The surface that this binder covered was made largely of loops, rich in proline, aromatic and aliphatic side chains and bordered by helices bearing lysine and arginine. It belonged to subunit III of a cbb3-type cytochrome c oxidase from Pseudomonadota.

Target sequence: MKHSCGVLLALVACSALAAGPNGEQLFHDNCSVCHGERGMGGSAPKLVGDASEWKPKLFERAVLKGIDDAGKPLKTPMPHWQLASFKTDNGRQPSKAEVDAIQHYLHEQK

The starting minibinder, 77 residues long, met this surface with two helices and the loop between them.

Starting sequence: SEEERLKEMEEMLEEGIFMMQQFGLSLERVKAIKAGELEYDEDDYENYGITVEEVEKMFAEFLKHFLEEFNKKFLNQ

Modelled complex:
Amino acid sequence: MKHSCGVLLALVACSALAAGPNGEQLFHDNCSVCHGERGMGGSAPKLVGDASEWKPKLFERAVLKGIDDAGKPLKTPMPHWQLASFKTDNGRQPSKAEVDAIQHYLHEQK
Amino acid sequence: SEEERLKEMEEMLEEGIFMMQQFGLSLERVKAIKAGELEYDEDDYENYGITVEEVEKMFAEFLKHFLEEFNKKFLNQ
């Protein structure tokens, strides 16, 4: 009849792993108006199969700073999100974790 | 149905308003950066500056594209 704090800590740790940013929701709230449902394109370019496959740092730079994978300014009227805020960020700059979650969501779309 | 169409219109308009608010926030931040009141902490982005005029152009382009898409989707144009 032995109780262990280790079992309780394991359960808490599992719960914490599920708390990351929701890339699907972030995309729907902030991006799909231009990039279309599931990133398949609209008034702005299709992201699935293109930017969704870039190295994460390049995707972050494009979203946050408006700089494409070749180091040039993007040609589209996309906000530089570093100067803006996602719907749930309440005026704060989006985090790299949030941007990475969006890219991960897009990578999983076909 | 007409109810579904009106709900879709409202959602698209809400999304458009949100995006316009982000361009407004960006204008405020560019002006603050220009005045020395706000500084970015990104070292590899430091040499690329955006101007008020560039943000205004982006806003105008967004509005044009948004209205074209809205017209296509809901006004049969």

All structures and effects on binding were computed by prediction, and none was measured. Each design was made from, and compared with, the best one so far, called the template.

The p.Phe18Met and p.Lys64Glu mutations were predicted to hurt binding severely. In the binder's first helix, Phe18 had rested against target Asn30, Phe86 and Lys87, whereas methionine kept only Asn30. Position 64 made no lasting contact with either side chain. The loss of the broad aromatic face was a plausible cause, although contacts in the binder's loop also shifted.

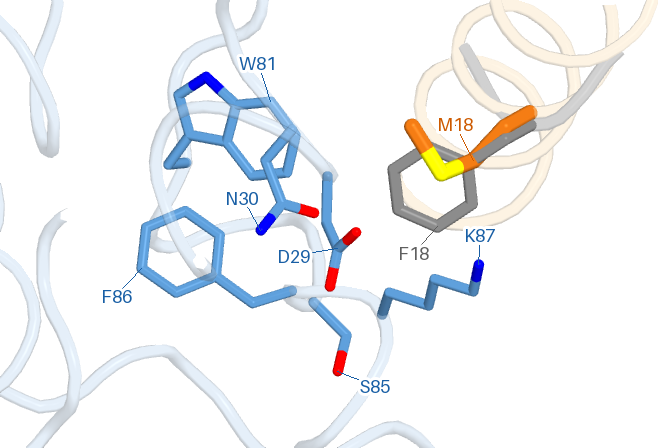
p.Phe18Met, with the old side chain in gray, the new one in orange and target residues, including Asn30, Phe86 and Lys87, in blue. Only one of the repeated predictions is pictured each time, with dashes for its possible hydrogen bonds; the text counts only contacts that most of the models share.

Against the target, the variant with p.Glu42Asp and p.His65Leu was predicted to perform on par with the template. Loop position 42 stayed out of contact. In the second helix, leucine lay against target Pro77 as histidine had, suggesting that nonpolar contact sufficed there.

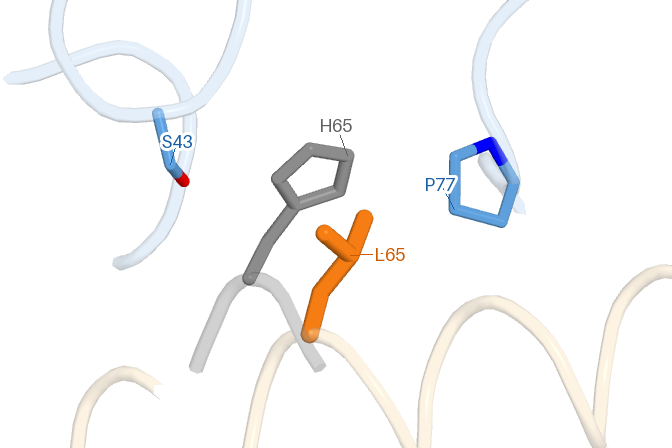
p.His65Leu beside target Ser43 and Pro77.

Carrying p.Glu15Gln, p.Leu25Val and p.Ile50Tyr, the binder was modelled to bind far less readily. The original residues had touched target Val33, Ala84 and His80, respectively. The variant could not be placed reliably on the target, so the lost charge, the shorter side chain and the added bulk all remained possible causes.

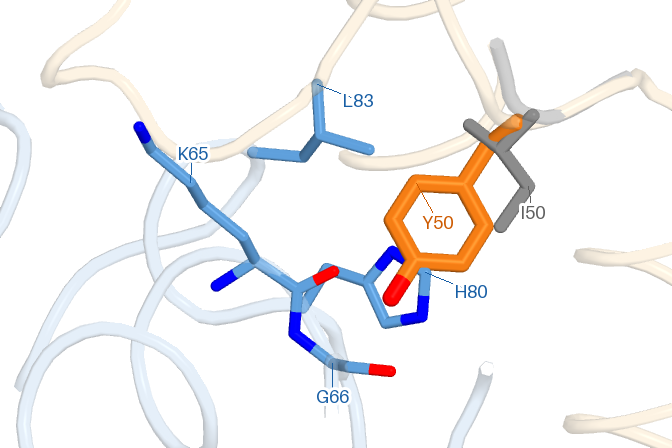
p.Ile50Tyr, overlaid on the template's pose, near target Lys65, His80 and Leu83.

The binder with p.Met12Phe and p.Asp41Pro was expected to bind about as avidly as the template. Neither position had made a steady contact before. Now Phe12, in the first helix, reached target Val33, and Pro41, in the loop, met Gln82 and Leu83. Added contacts did not guarantee a gain.

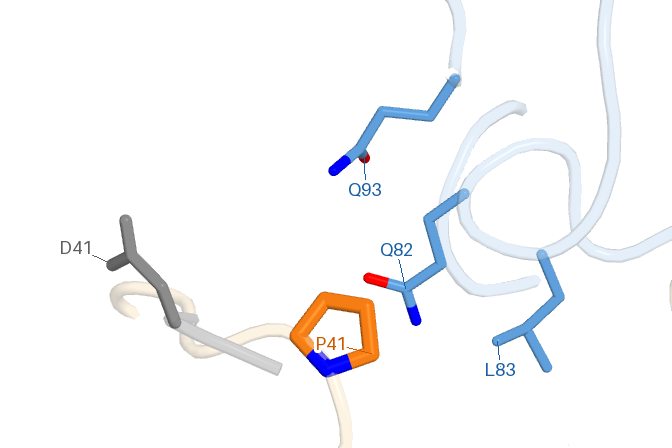
p.Asp41Pro near target Gln82, Leu83 and Gln93.

With p.Leu25Ile, p.Ser26Ala and p.Tyr45Phe applied, predicted binding was greatly reduced. In the template, Leu25 had touched target Ala84, Ser26 had hydrogen-bonded to the backbone of Leu83, and the loop's Tyr45 had leaned on Lys65 and Ile67. The mutations looked conservative, but they removed hydroxyl groups and put a beta-branched residue into a helix. No dependable complex emerged to show which mattered.

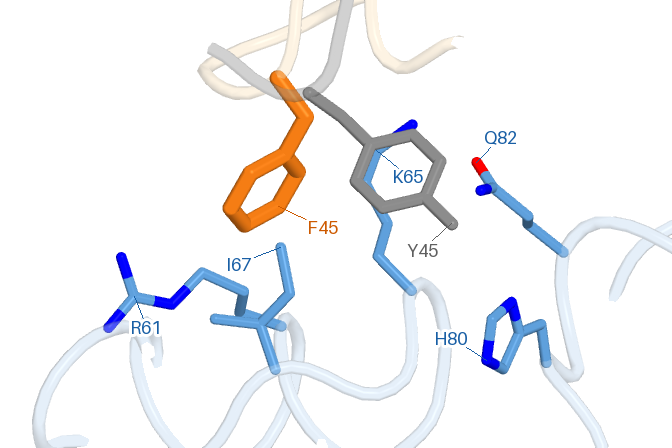
p.Tyr45Phe near target Arg61, Lys65 and Ile67.

When p.Gln22Arg and p.Arg29Glu were introduced, computed binding went down sharply. In the first helix, Gln22 had lain against target Trp81 and Ala84 and hydrogen-bonded to the backbone of Ser85, while Arg29 had bonded to the backbones of Ala84 and Gly91. Glutamate cannot donate hydrogen bonds to carbonyls as arginine does, which may have contributed, but the variant's placement was too uncertain to tell.

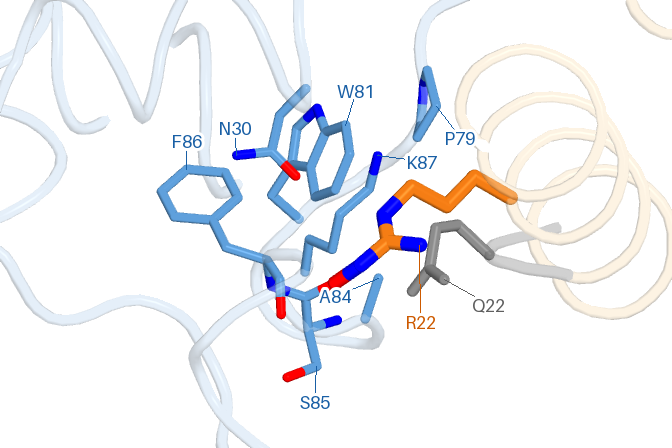
p.Gln22Arg near target Trp81, Ala84 and Ser85.

The combination of p.Glu15Lys, p.Phe18Trp and p.Phe62Thr was predicted to hurt binding. Lys15 kept target Val33 and added hydrogen bonds to His28 and Ser32, and Trp18 added Trp81 to phenylalanine's partners. In the second helix, Thr62 bonded to the backbone of Pro77, which Phe62 had only grazed. Binder Met19 and Tyr48 lost their contacts with target Val33 and Ile67, but the contacts overall did not explain the decline.

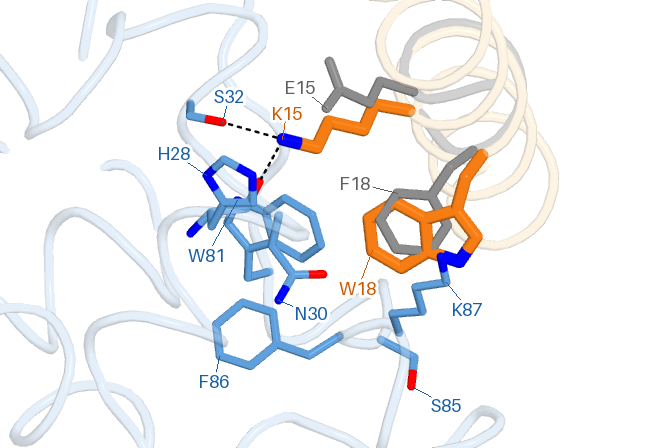
p.Phe18Trp and p.Glu15Lys near target His28, Asn30, Ser32, Trp81, Phe86 and Lys87.

The variant with p.Met12Phe and p.Ser26Val performed on par with the template in the prediction. This time Phe12 found no steady partner. Val26 gave up serine's hydrogen bond but nestled against target Leu83 and Ala84, while binder Gln22 and Arg29 lost their hold on Ala84. Nonpolar packing apparently compensated for the lost bonds.

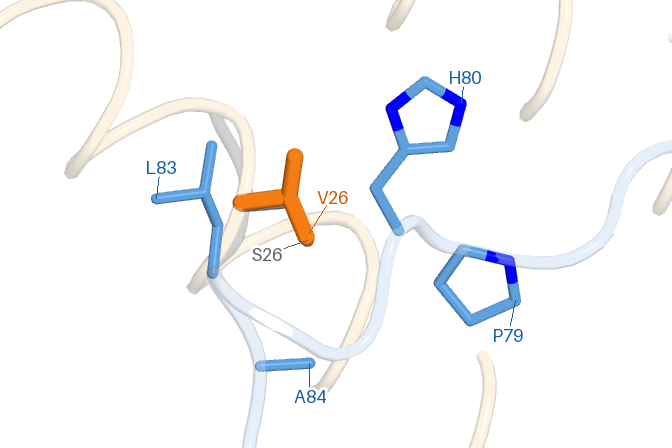
p.Ser26Val beside target Leu83 and Ala84.

Given p.Glu15Asp, p.Ser26Val and p.Asp41Pro, the binder was predicted to bind more readily. Asp15 retained target Val33 and formed a salt bridge with Lys87 that the longer glutamate had not made. Val26 again covered Leu83 and Ala84, and Pro41 touched Gln93. Since the latter two mutations had appeared in neutral designs, the salt bridge was an attractive explanation, though it was never isolated. This design became the template, with all three mutations carried forward.

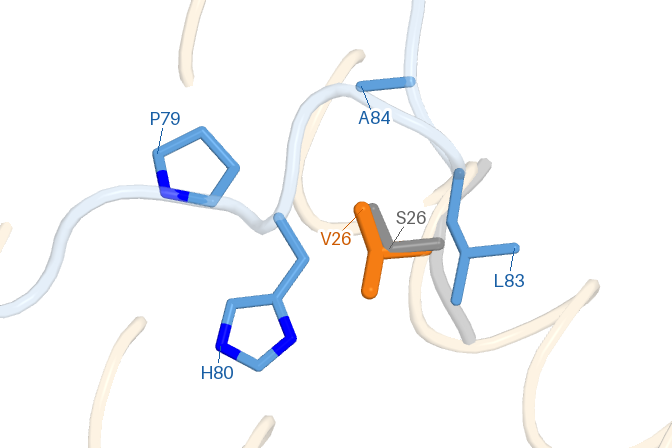
p.Ser26Val with target Pro79, His80, Leu83 and Ala84.

The binder with p.Phe18Glu and p.Val26Ile was expected to bind less avidly than this template. Phe18 had by now been touching target Asn30, Trp81, Phe86 and Lys87, whereas glutamate merely brushed Lys87, and the salt bridge from binder Asp15 disappeared. Ile26 kept valine's partners and added Pro79. A small, charged group probably made a poor substitute for the ring.

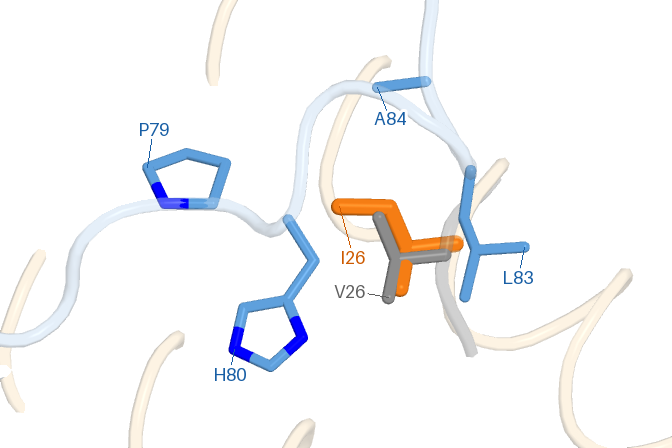
p.Val26Ile near target Pro79, Leu83 and Ala84.

With p.Phe18Met and p.Glu69Trp applied, modelled binding was much reduced. Met18 again kept only target Asn30, and binder Asp15 again lost Lys87. In the second helix, Trp69 settled on target Gly42 and Ser43, where glutamate had made only glancing contact. Both designs containing Met18 had now fared very poorly with different accompanying mutations, which implicated the missing ring.

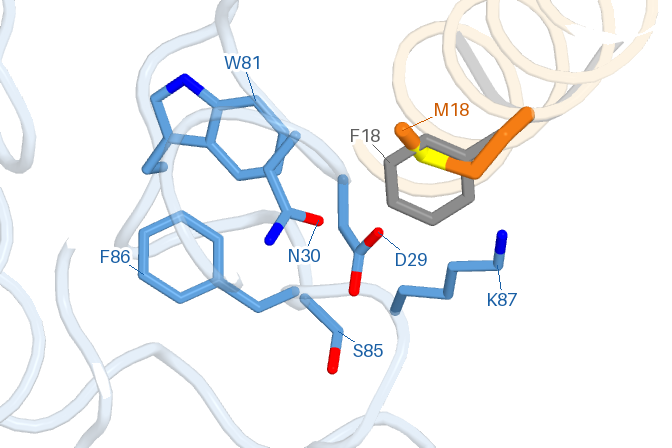
p.Phe18Met near target Asn30, Trp81, Phe86 and Lys87.

When p.Gln22Glu, p.Phe23Leu and p.Tyr45Ile were applied, predicted binding fell steeply. Glu22 preserved the contacts with target Trp81 and the Ser85 backbone, and Leu23 still met Pro79. Ile45, however, lost tyrosine's packing against Arg61 and Lys65, whose long side chains suit a flat ring. Binder Phe18 and Glu61 also slipped off target Phe86 and Pro77, so the cause could not be narrowed to one position.

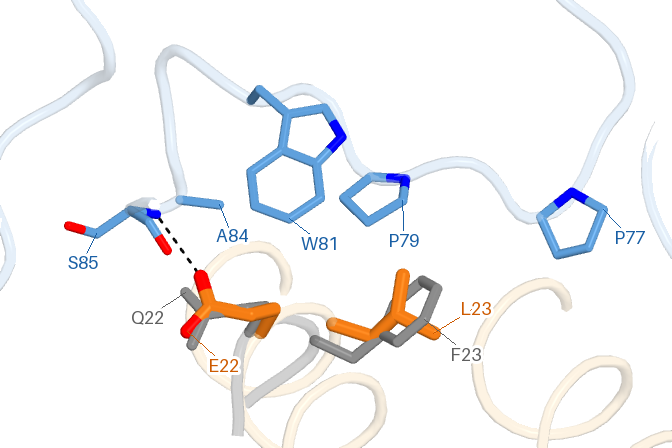
p.Gln22Glu and p.Phe23Leu near target Pro79, Trp81, Ala84 and Ser85.

The p.Met58Gln and p.His65Leu mutations were predicted to help binding. In the second helix, Gln58 kept methionine's contact with target Pro77 and added a hydrogen bond to the backbone of Met78. Leu65 sat against Pro77, which histidine had scarcely reached in this template. Binder Phe23, Tyr40 and Pro41 also gained contacts with target Met78, Gln82 and Leu83, respectively. An amide suits exposed backbone, and Leu65 had appeared earlier in a neutral design, so Gln58 was the likelier contributor, though not a proven one. Both were carried into the new template.

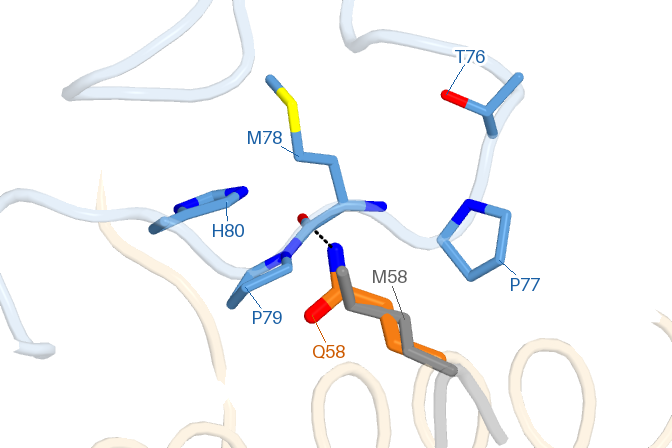
p.Met58Gln beside target Pro77 and Met78.

Against the target, the variant with p.Glu42Asp and p.Glu46Lys was computed to perform about as well as the template. Unlike glutamate, Asp42 formed a salt bridge with target Lys65 and a hydrogen bond with Gln82, but binder Asp43 and Tyr40 lost those same partners. Lys46 dropped the backbone hydrogen bond that Glu46 had made to target Lys65. The loop seemed mostly to have traded contacts.

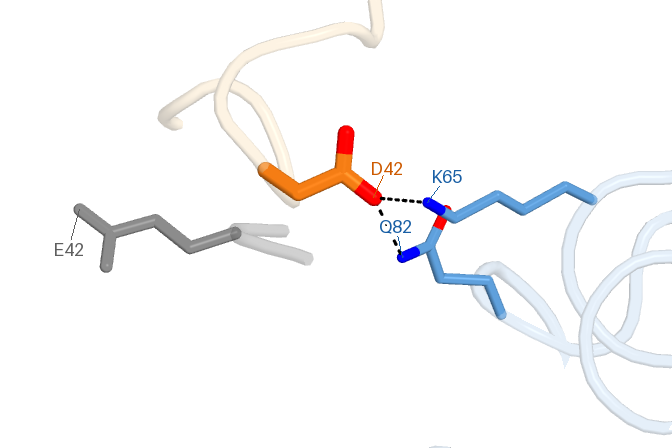
p.Glu42Asp beside target Lys65 and Gln82.

Bearing p.Gly24Asp, p.Glu42Asp and p.Glu46Lys, the binder was predicted to bind as before. Asp42 again took target Lys65 from binder Asp43, and Lys46 again made no lasting contact. The only difference from the previous design was position 24 in the first helix, which stayed clear of the target as glycine or aspartate and appeared to matter little.

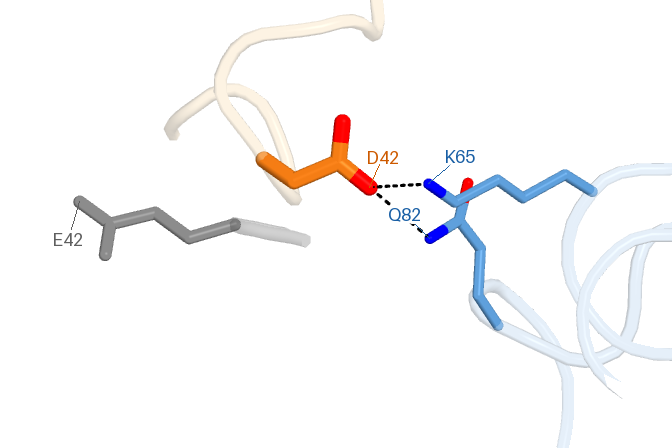
p.Glu42Asp with target Lys65 and Gln82.

The binder with p.Tyr45Ser, p.Glu46Tyr and p.Gln58Tyr was expected to bind less avidly than the template. Ser45 lost target Arg61 and Lys65, although Tyr46, giving up its bond to Lys65, now packed against and hydrogen-bonded to Arg61. Tyr58 kept Pro77 but lacked the bond to the Met78 backbone. The losses at positions 45 and 58 could each have contributed.

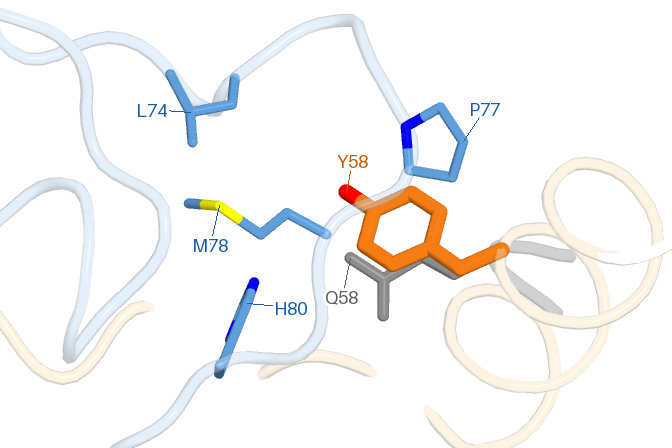
p.Gln58Tyr near target Pro77, Met78 and His80.

The best design overall therefore carried p.Glu15Asp, p.Ser26Val, p.Asp41Pro, p.Met58Gln and p.His65Leu. It was predicted to bind far better than the starting binder, with a confidently modelled interface.

Final sequence: SEEERLKEMEEMLEDGIFMMQQFGLVLERVKAIKAGELEYPEDDYENYGITVEEVEKQFAEFLKLFLEEFNKKFLNQ

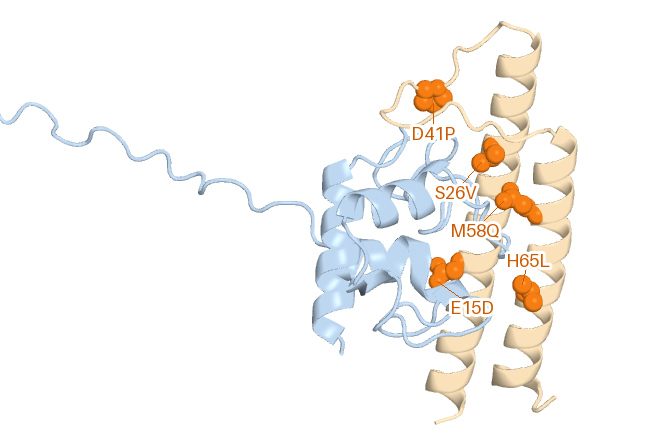
The final complex, with the target in pale blue, the binder in pale orange and side chains that differ from the start as orange spheres.

The predictions favored a binder that spread nonpolar side chains over the target loop from Pro77 to Lys87 and hydrogen-bonded to its backbone. In the first helix, this meant Phe18 against target Asn30, Trp81, Phe86 and Lys87, with Asp15 pairing with Lys87. Binder Met19 and Phe23 covered target Pro79, Leu25 and a compact Val26 covered Ala84, and Gln22 and Arg29 supplied backbone bonds. In the second helix, the favored design had Gln58 bonding to target Met78, and Phe62 and Leu65 on Pro77. Its loop placed Pro41 on target Leu83, Tyr45 on Arg61 and Lys65, and acidic side chains opposite the target's lysines.

The changes to avoid, as far as these combined mutations could show, were methionine or glutamate at position 18 and replacements of Gln22, Leu25, Arg29 or Tyr45, all of which occurred only in designs predicted to be weaker. Positions 12, 24 and 42 tolerated the changes tried, and extra contacts alone were no assurance of better predicted binding.